The binder covered a surface of YyaC, a spore protease from Paenibacillus, where helices, strands and loops bring hydrophobic side chains together with charged ones. Whether an edit raised or lowered binding was judged by computation and never checked by experiment, and every structure was likewise a model.

The target sequence was: MGLRRRQHRVKPVEKKASVTVDAQGIETFLQAVAVKRKQGASIRFVCIGTDQSTGDAFGPLVGSMLKEFGWKDVIGTLGCPFDAKQIATLQIAPQEGMITITIDACLGKADSVGKYAVSEGPLRPGEGVGLKLDPIGDYAIAGVVNELGPKPYRTLQATSLYLVMEMAKAAASSIDRALR

The starting design, a 93-residue minibinder, was: GKEETAAELEALAKDDDVPFDKKVDIFEKAEKRVKKQMEKSGKKNKELEKKIEDALKAIRKEMKAYKKNPDDGQALIVINRLLLFFAALILLL

At the outset, helix 4 of the binder supplied much of the interface. Its Ile77 lay against target Cys106 and Leu107, its Arg81 paired with target Asp56 and Asp104, and its Phe85, Leu89 and Leu92 gathered around target Ala88. A binder loop carrying Asp16 and Asp17 met the target between Lys151 and Arg154. Each new design was made from the best one so far, called the parent sequence, and compared with it.

The first edit, Q74M, replaced a helix 4 glutamine that only brushed target Cys106, Leu107, Leu123 and Arg124. Computed binding stayed about the same. The methionine rested against target Glu127, a charged partner that probably offered little to a nonpolar side chain, and the edit was not kept.

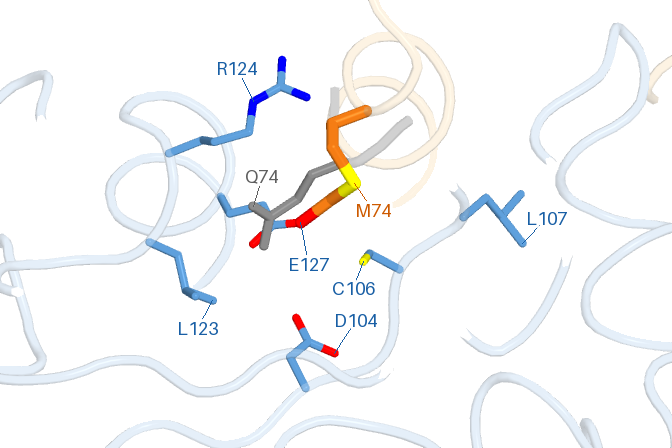
Q74M is shown with the old side chain in gray, the new one in orange, and target residues including Cys106, Leu107, Arg124 and Glu127 in blue. Each close-up shows one of several predicted models, with close polar atoms joined by dashes; the text counts only contacts that most of the models share.

D17H altered the binder loop, where Asp17 formed salt bridges with target Lys151 and Arg154. This design came out behind in the prediction. It could not be placed on the target with confidence, so its contacts were unknown, but a mostly neutral histidine would plausibly miss the attraction to that basic patch.

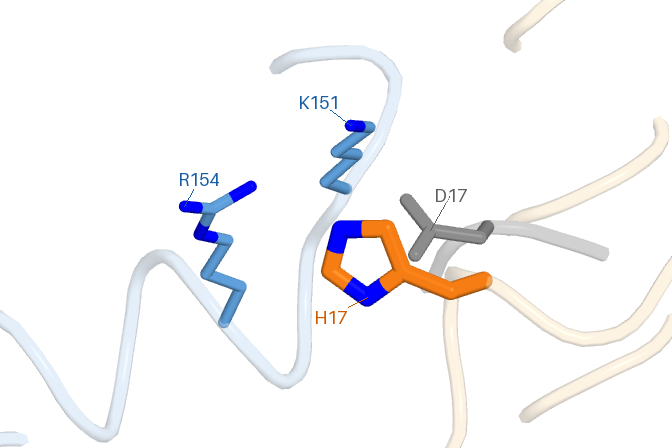
D17H is shown with target Lys151 and Arg154.

Next door, D16Y replaced an aspartate that lay against target Lys151 and Tyr153 and hydrogen-bonded to the backbone of Tyr153 and Arg154. The result was expected to be a weaker binder, and no reliable pose emerged. A short carboxylate is well suited to accepting hydrogen bonds from backbone amides at the start of a helix, a role tyrosine probably could not fill.

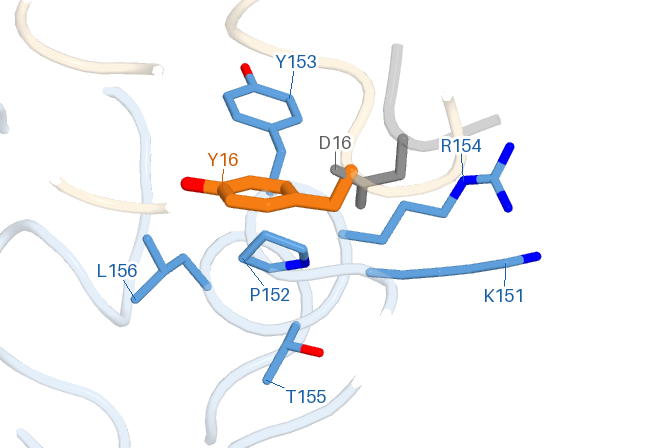
D16Y is laid onto the earlier design's pose, beside target Lys151 through Leu156.

E62K reversed the charge of a helix 3 glutamate that paired with target Arg124. The prediction put it level with the parent sequence, which remained the starting design. Lys62 found no steady partner, and binder Asp72 also lost its salt bridge to Arg124, while binder Leu82 picked up target Leu131. Either the Arg124 pairings were worth little or the new packing offset their loss.

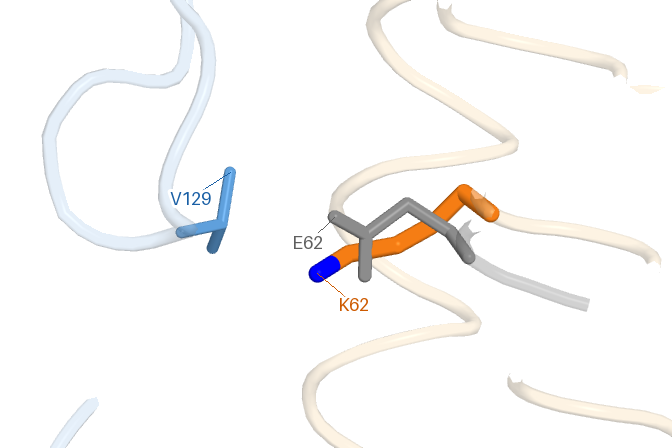
E62K is shown near target Val129, with the old binder laid onto the new pose.

G73Y put an aromatic ring on helix 4, where glycine had only grazed target Leu107 and Leu148. Computed binding went up sharply, and this design became the parent sequence. Tyr73 lay along target Leu148, Gly149 and Pro150. The pose shifted, bringing binder Ile77 onto target Leu148 and binder Arg81 onto target Val129, while binder Asp72 parted from target Arg124. The ring likely covered loop surface that glycine had left bare, though the shift may also have contributed.

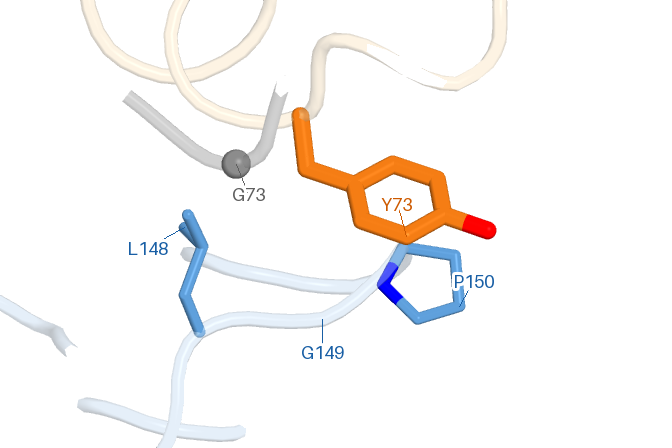
G73Y is shown with target Leu148, Gly149 and Pro150, with the old binder laid onto the new pose.

One helical turn along, I77Y replaced an isoleucine that now touched target Leu107, Leu148 and Pro152. The design came out ahead in the prediction. Tyr77 kept those partners, added target Cys106 and Leu156, and hydrogen-bonded to the backbone of target Ala105. Binder Leu82 and Phe85 also gained target Leu131, although binder Asp17 lost target Arg154. Tyrosine seemed to suit a hydrophobic site with a polar backbone group within reach. The parent sequence now carried both G73Y and I77Y.

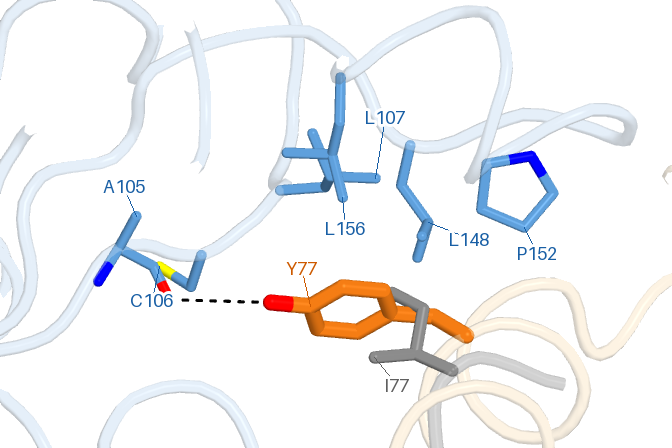
I77Y is shown with target Ala105, Cys106, Leu107, Leu148, Pro152 and Leu156.

D54P exchanged a helix 3 aspartate lying against target Leu133 for proline. Predicted binding hardly moved, and the edit was set aside. Proline still met Leu133, while binder Leu82 and Phe85 slipped off target Leu131. The charge at this position was apparently dispensable.

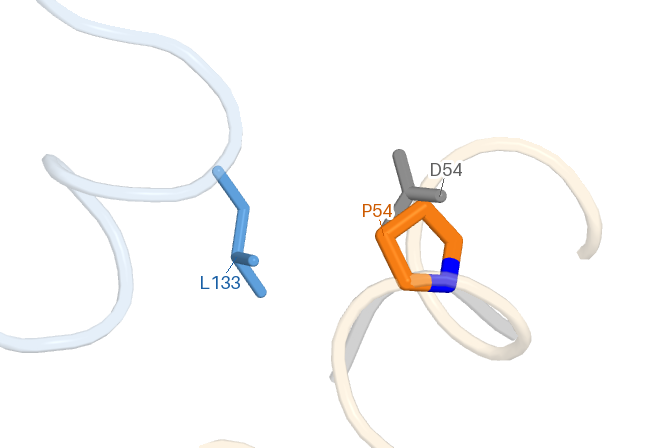
D54P is shown with target Leu133.

F85Y added a hydroxyl to the helix 4 ring that sat against target Ile87, Ala88, Leu131 and Leu133. The design was expected to bind about as well as the parent sequence and did not replace it. Tyrosine kept all those partners except Leu131, suggesting that the ring did the work and the hydroxyl added little.

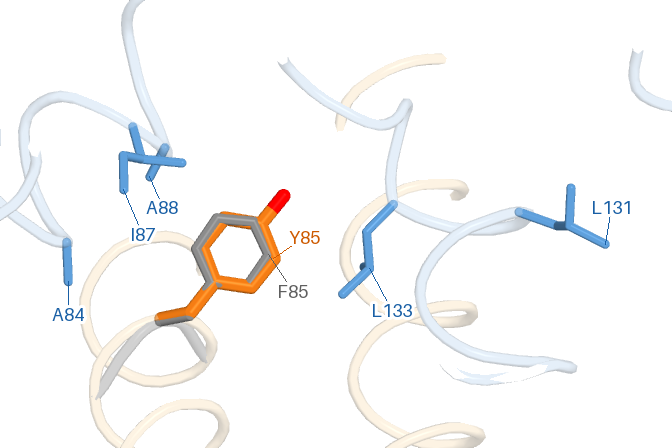
F85Y is shown with target Ala84, Ile87, Ala88, Leu131 and Leu133.

In helix 1, A13D replaced an alanine in only faint contact with target Tyr153. Computed binding went down steeply. The aspartate made no firmer contact, so the local picture did not explain the drop. Farther away, binder Tyr77 lost its hydrogen bond to target Ala105 and its contact with Leu156 while gaining Leu131, and binder Leu76 left target Pro150. The added charge may have disturbed how the binder sat.

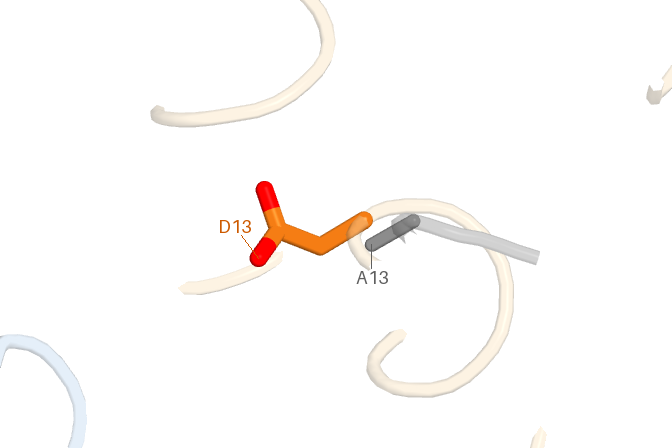
A13D is shown with no target residue close enough to be drawn.

K51R changed a helix 3 lysine that formed a salt bridge with target Asp134. The design came out even in the prediction, so lysine stayed. Arginine preserved the bridge, lay against target Gln91 and Leu133, and hydrogen-bonded to Gln91 and the backbone of target Ala88. These extra bonds may only have repaid the cost of displacing water and ordering a long side chain.

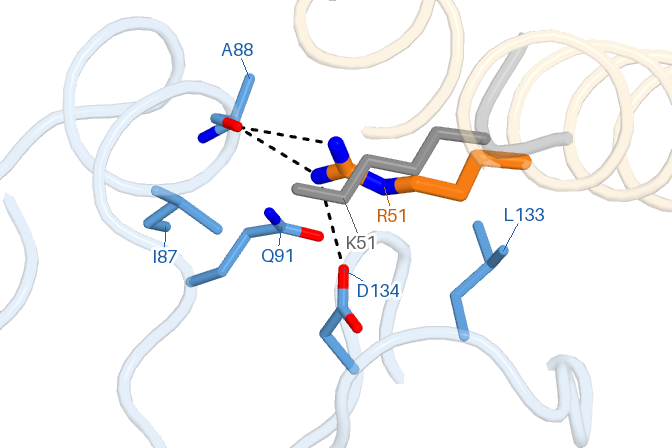
K51R is shown with target Ile87, Ala88, Gln91, Leu133 and Asp134.

D54N swapped the binder aspartate resting on target Leu133 for its neutral amide. Computed binding was essentially unchanged, and the parent sequence stood. Asparagine made no lasting contact with the target. Together with the proline result, this suggested that position 54 contributed little.

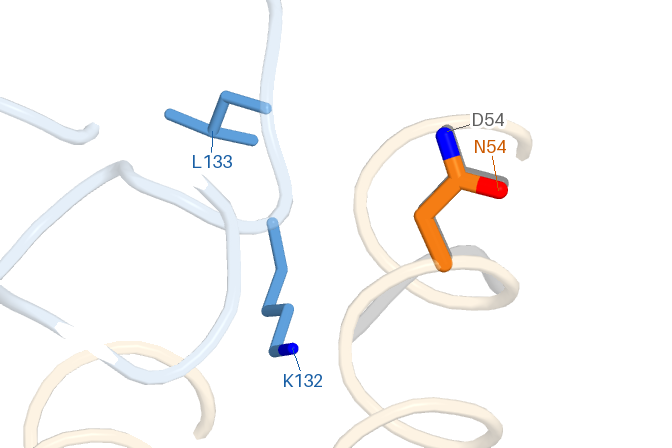
D54N is shown with target Lys132 and Leu133.

L82A shortened a helix 4 leucine that leaned on target Leu131. The prediction placed this design far behind. Alanine had no stable contact and the pose shifted, costing binder Tyr77 its hold on target Ala105 and Leu156, and binder Phe85 its contact with target Ile87. Since D54P had shed the Leu131 contact without a penalty, the leucine's bulk may have mattered chiefly for seating helix 4.

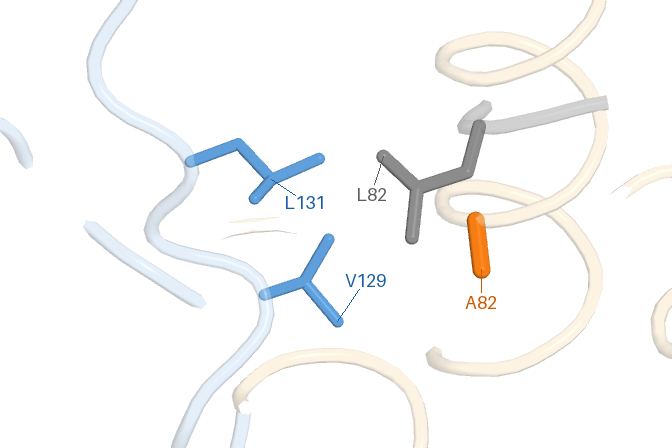
L82A is shown with target Val129 and Leu131.

D16L put a nonpolar side chain of similar shape in place of the loop aspartate that bonded to the backbone of target Tyr153 and Arg154. A much weaker binder was expected, and the model gave no trustworthy pose. Leucine's side chain cannot accept hydrogen bonds, which pointed to lost polar chemistry as a problem shared with D16Y.

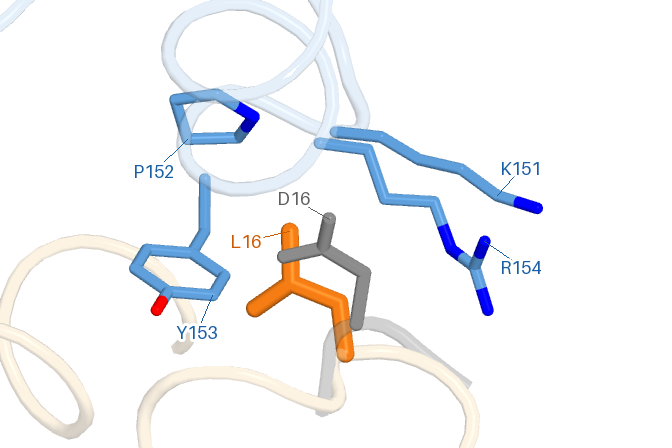
D16L is shown with target Lys151, Pro152, Tyr153 and Arg154.

A88R lengthened a helix 4 alanine that sat against target Lys85. Computed binding went down. The arginine touched target Ala84 as well as Lys85, while binder Leu82 lost target Leu131. Placing a bulky positive group beside a lysine probably cost more than the added contact returned.

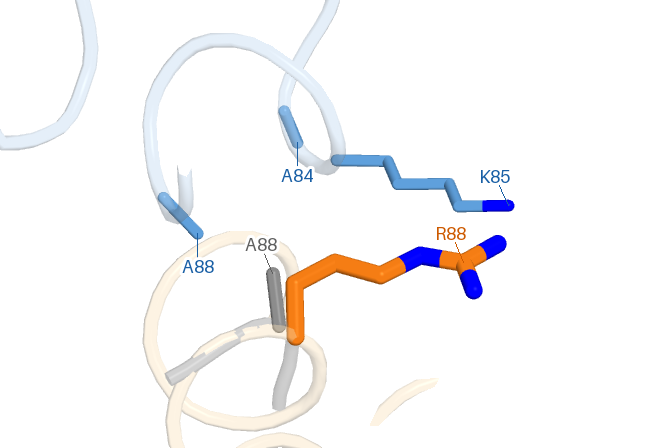
The binder edit A88R is shown with the target's Ala84, Lys85 and Ala88.

Y73S substituted serine for the binder tyrosine covering target Leu148, Gly149 and Pro150. This design fell behind the parent sequence in the prediction. Serine still touched Leu148 and Gly149 and hydrogen-bonded to the latter's backbone, but neither it nor binder Leu76 reached Pro150, and binder Tyr77 lost target Leu156. As with glycine, a small residue seemed unable to replace the ring's broad packing.

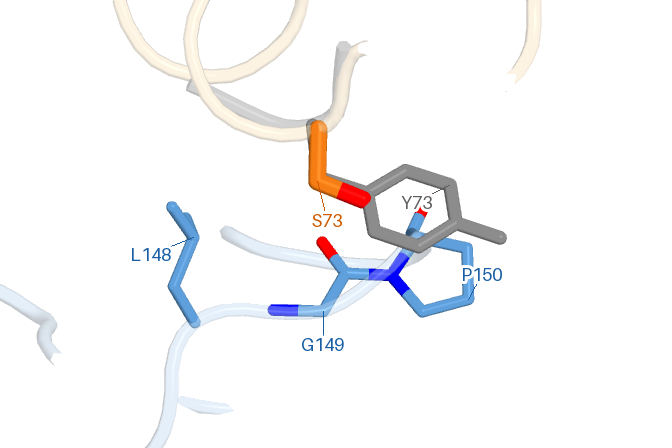
Y73S is shown with target Leu148, Gly149 and Pro150.

D16H introduced histidine where the binder's aspartate nestled against target Lys151 and bonded to the backbone of Tyr153 and Arg154. Computed binding went down by a wide margin, and the pose was left uncertain. Histidine can form hydrogen bonds, so polarity alone appeared insufficient. All three replacements were consistent with a need for a compact, negatively charged acceptor.

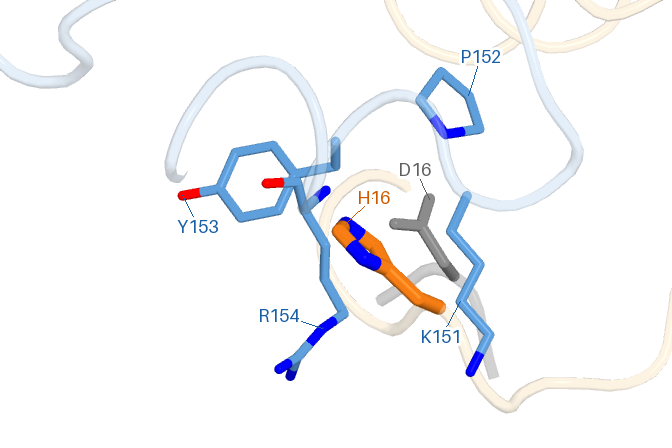
D16H is laid onto the earlier design's pose, beside target Lys151 through Arg154.

Q74D placed an acid on helix 4, where glutamine lightly touched target Leu107, Gly126, Glu127 and Leu148. The design was expected to be a far weaker binder. No dependable pose was available to show why. Repulsion from Glu127 or partial burial of a charge would fit, since uncharged methionine had been tolerated here in the starting design.

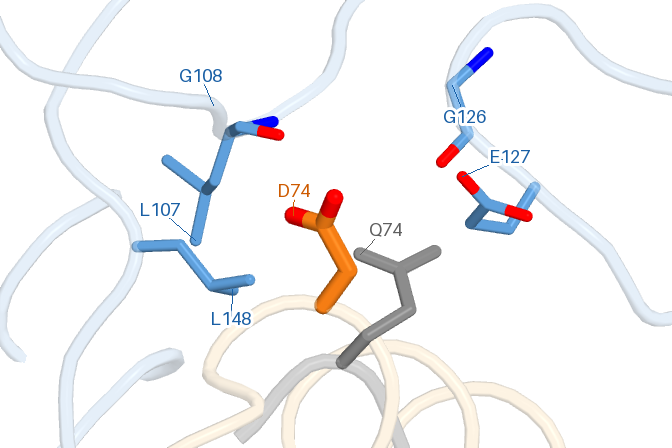
Q74D is laid onto the earlier design's pose, near target Leu107, Gly126, Glu127 and Leu148.

The best design overall carried G73Y and I77Y, came out far ahead of the start in the prediction, and had a confidently modelled interface. Its sequence was: GKEETAAELEALAKDDDVPFDKKVDIFEKAEKRVKKQMEKSGKKNKELEKKIEDALKAIRKEMKAYKKNPDDYQALYVINRLLLFFAALILLL

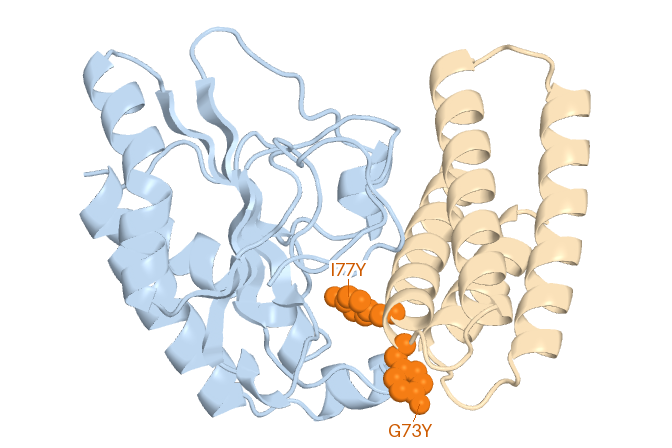
The whole final complex is shown with the target in pale blue, the binder in pale orange, and the side chains changed by G73Y and I77Y as orange spheres.

Against this target, the predictions favored large side chains along binder helix 4: a tyrosine at 73 to cover the target loop from Leu148 to Pro150, a tyrosine at 77 to combine hydrophobic packing with a hydrogen bond to target Ala105, and a leucine at 82 beside target Leu131. Either phenylalanine or tyrosine served at 85. They also favored aspartates at binder positions 16 and 17, facing the backbone and basic side chains between target Lys151 and Arg154. Binder Arg81 paired with target Asp104, but its importance went untested.

The edits tried at binder positions 51, 54 and 62 made little computed difference, even when they added contacts. The predictions disfavored replacing either loop aspartate, shrinking binder residues 73 or 82, introducing aspartate at 13 or 74, and setting an arginine at 88 beside target Lys85.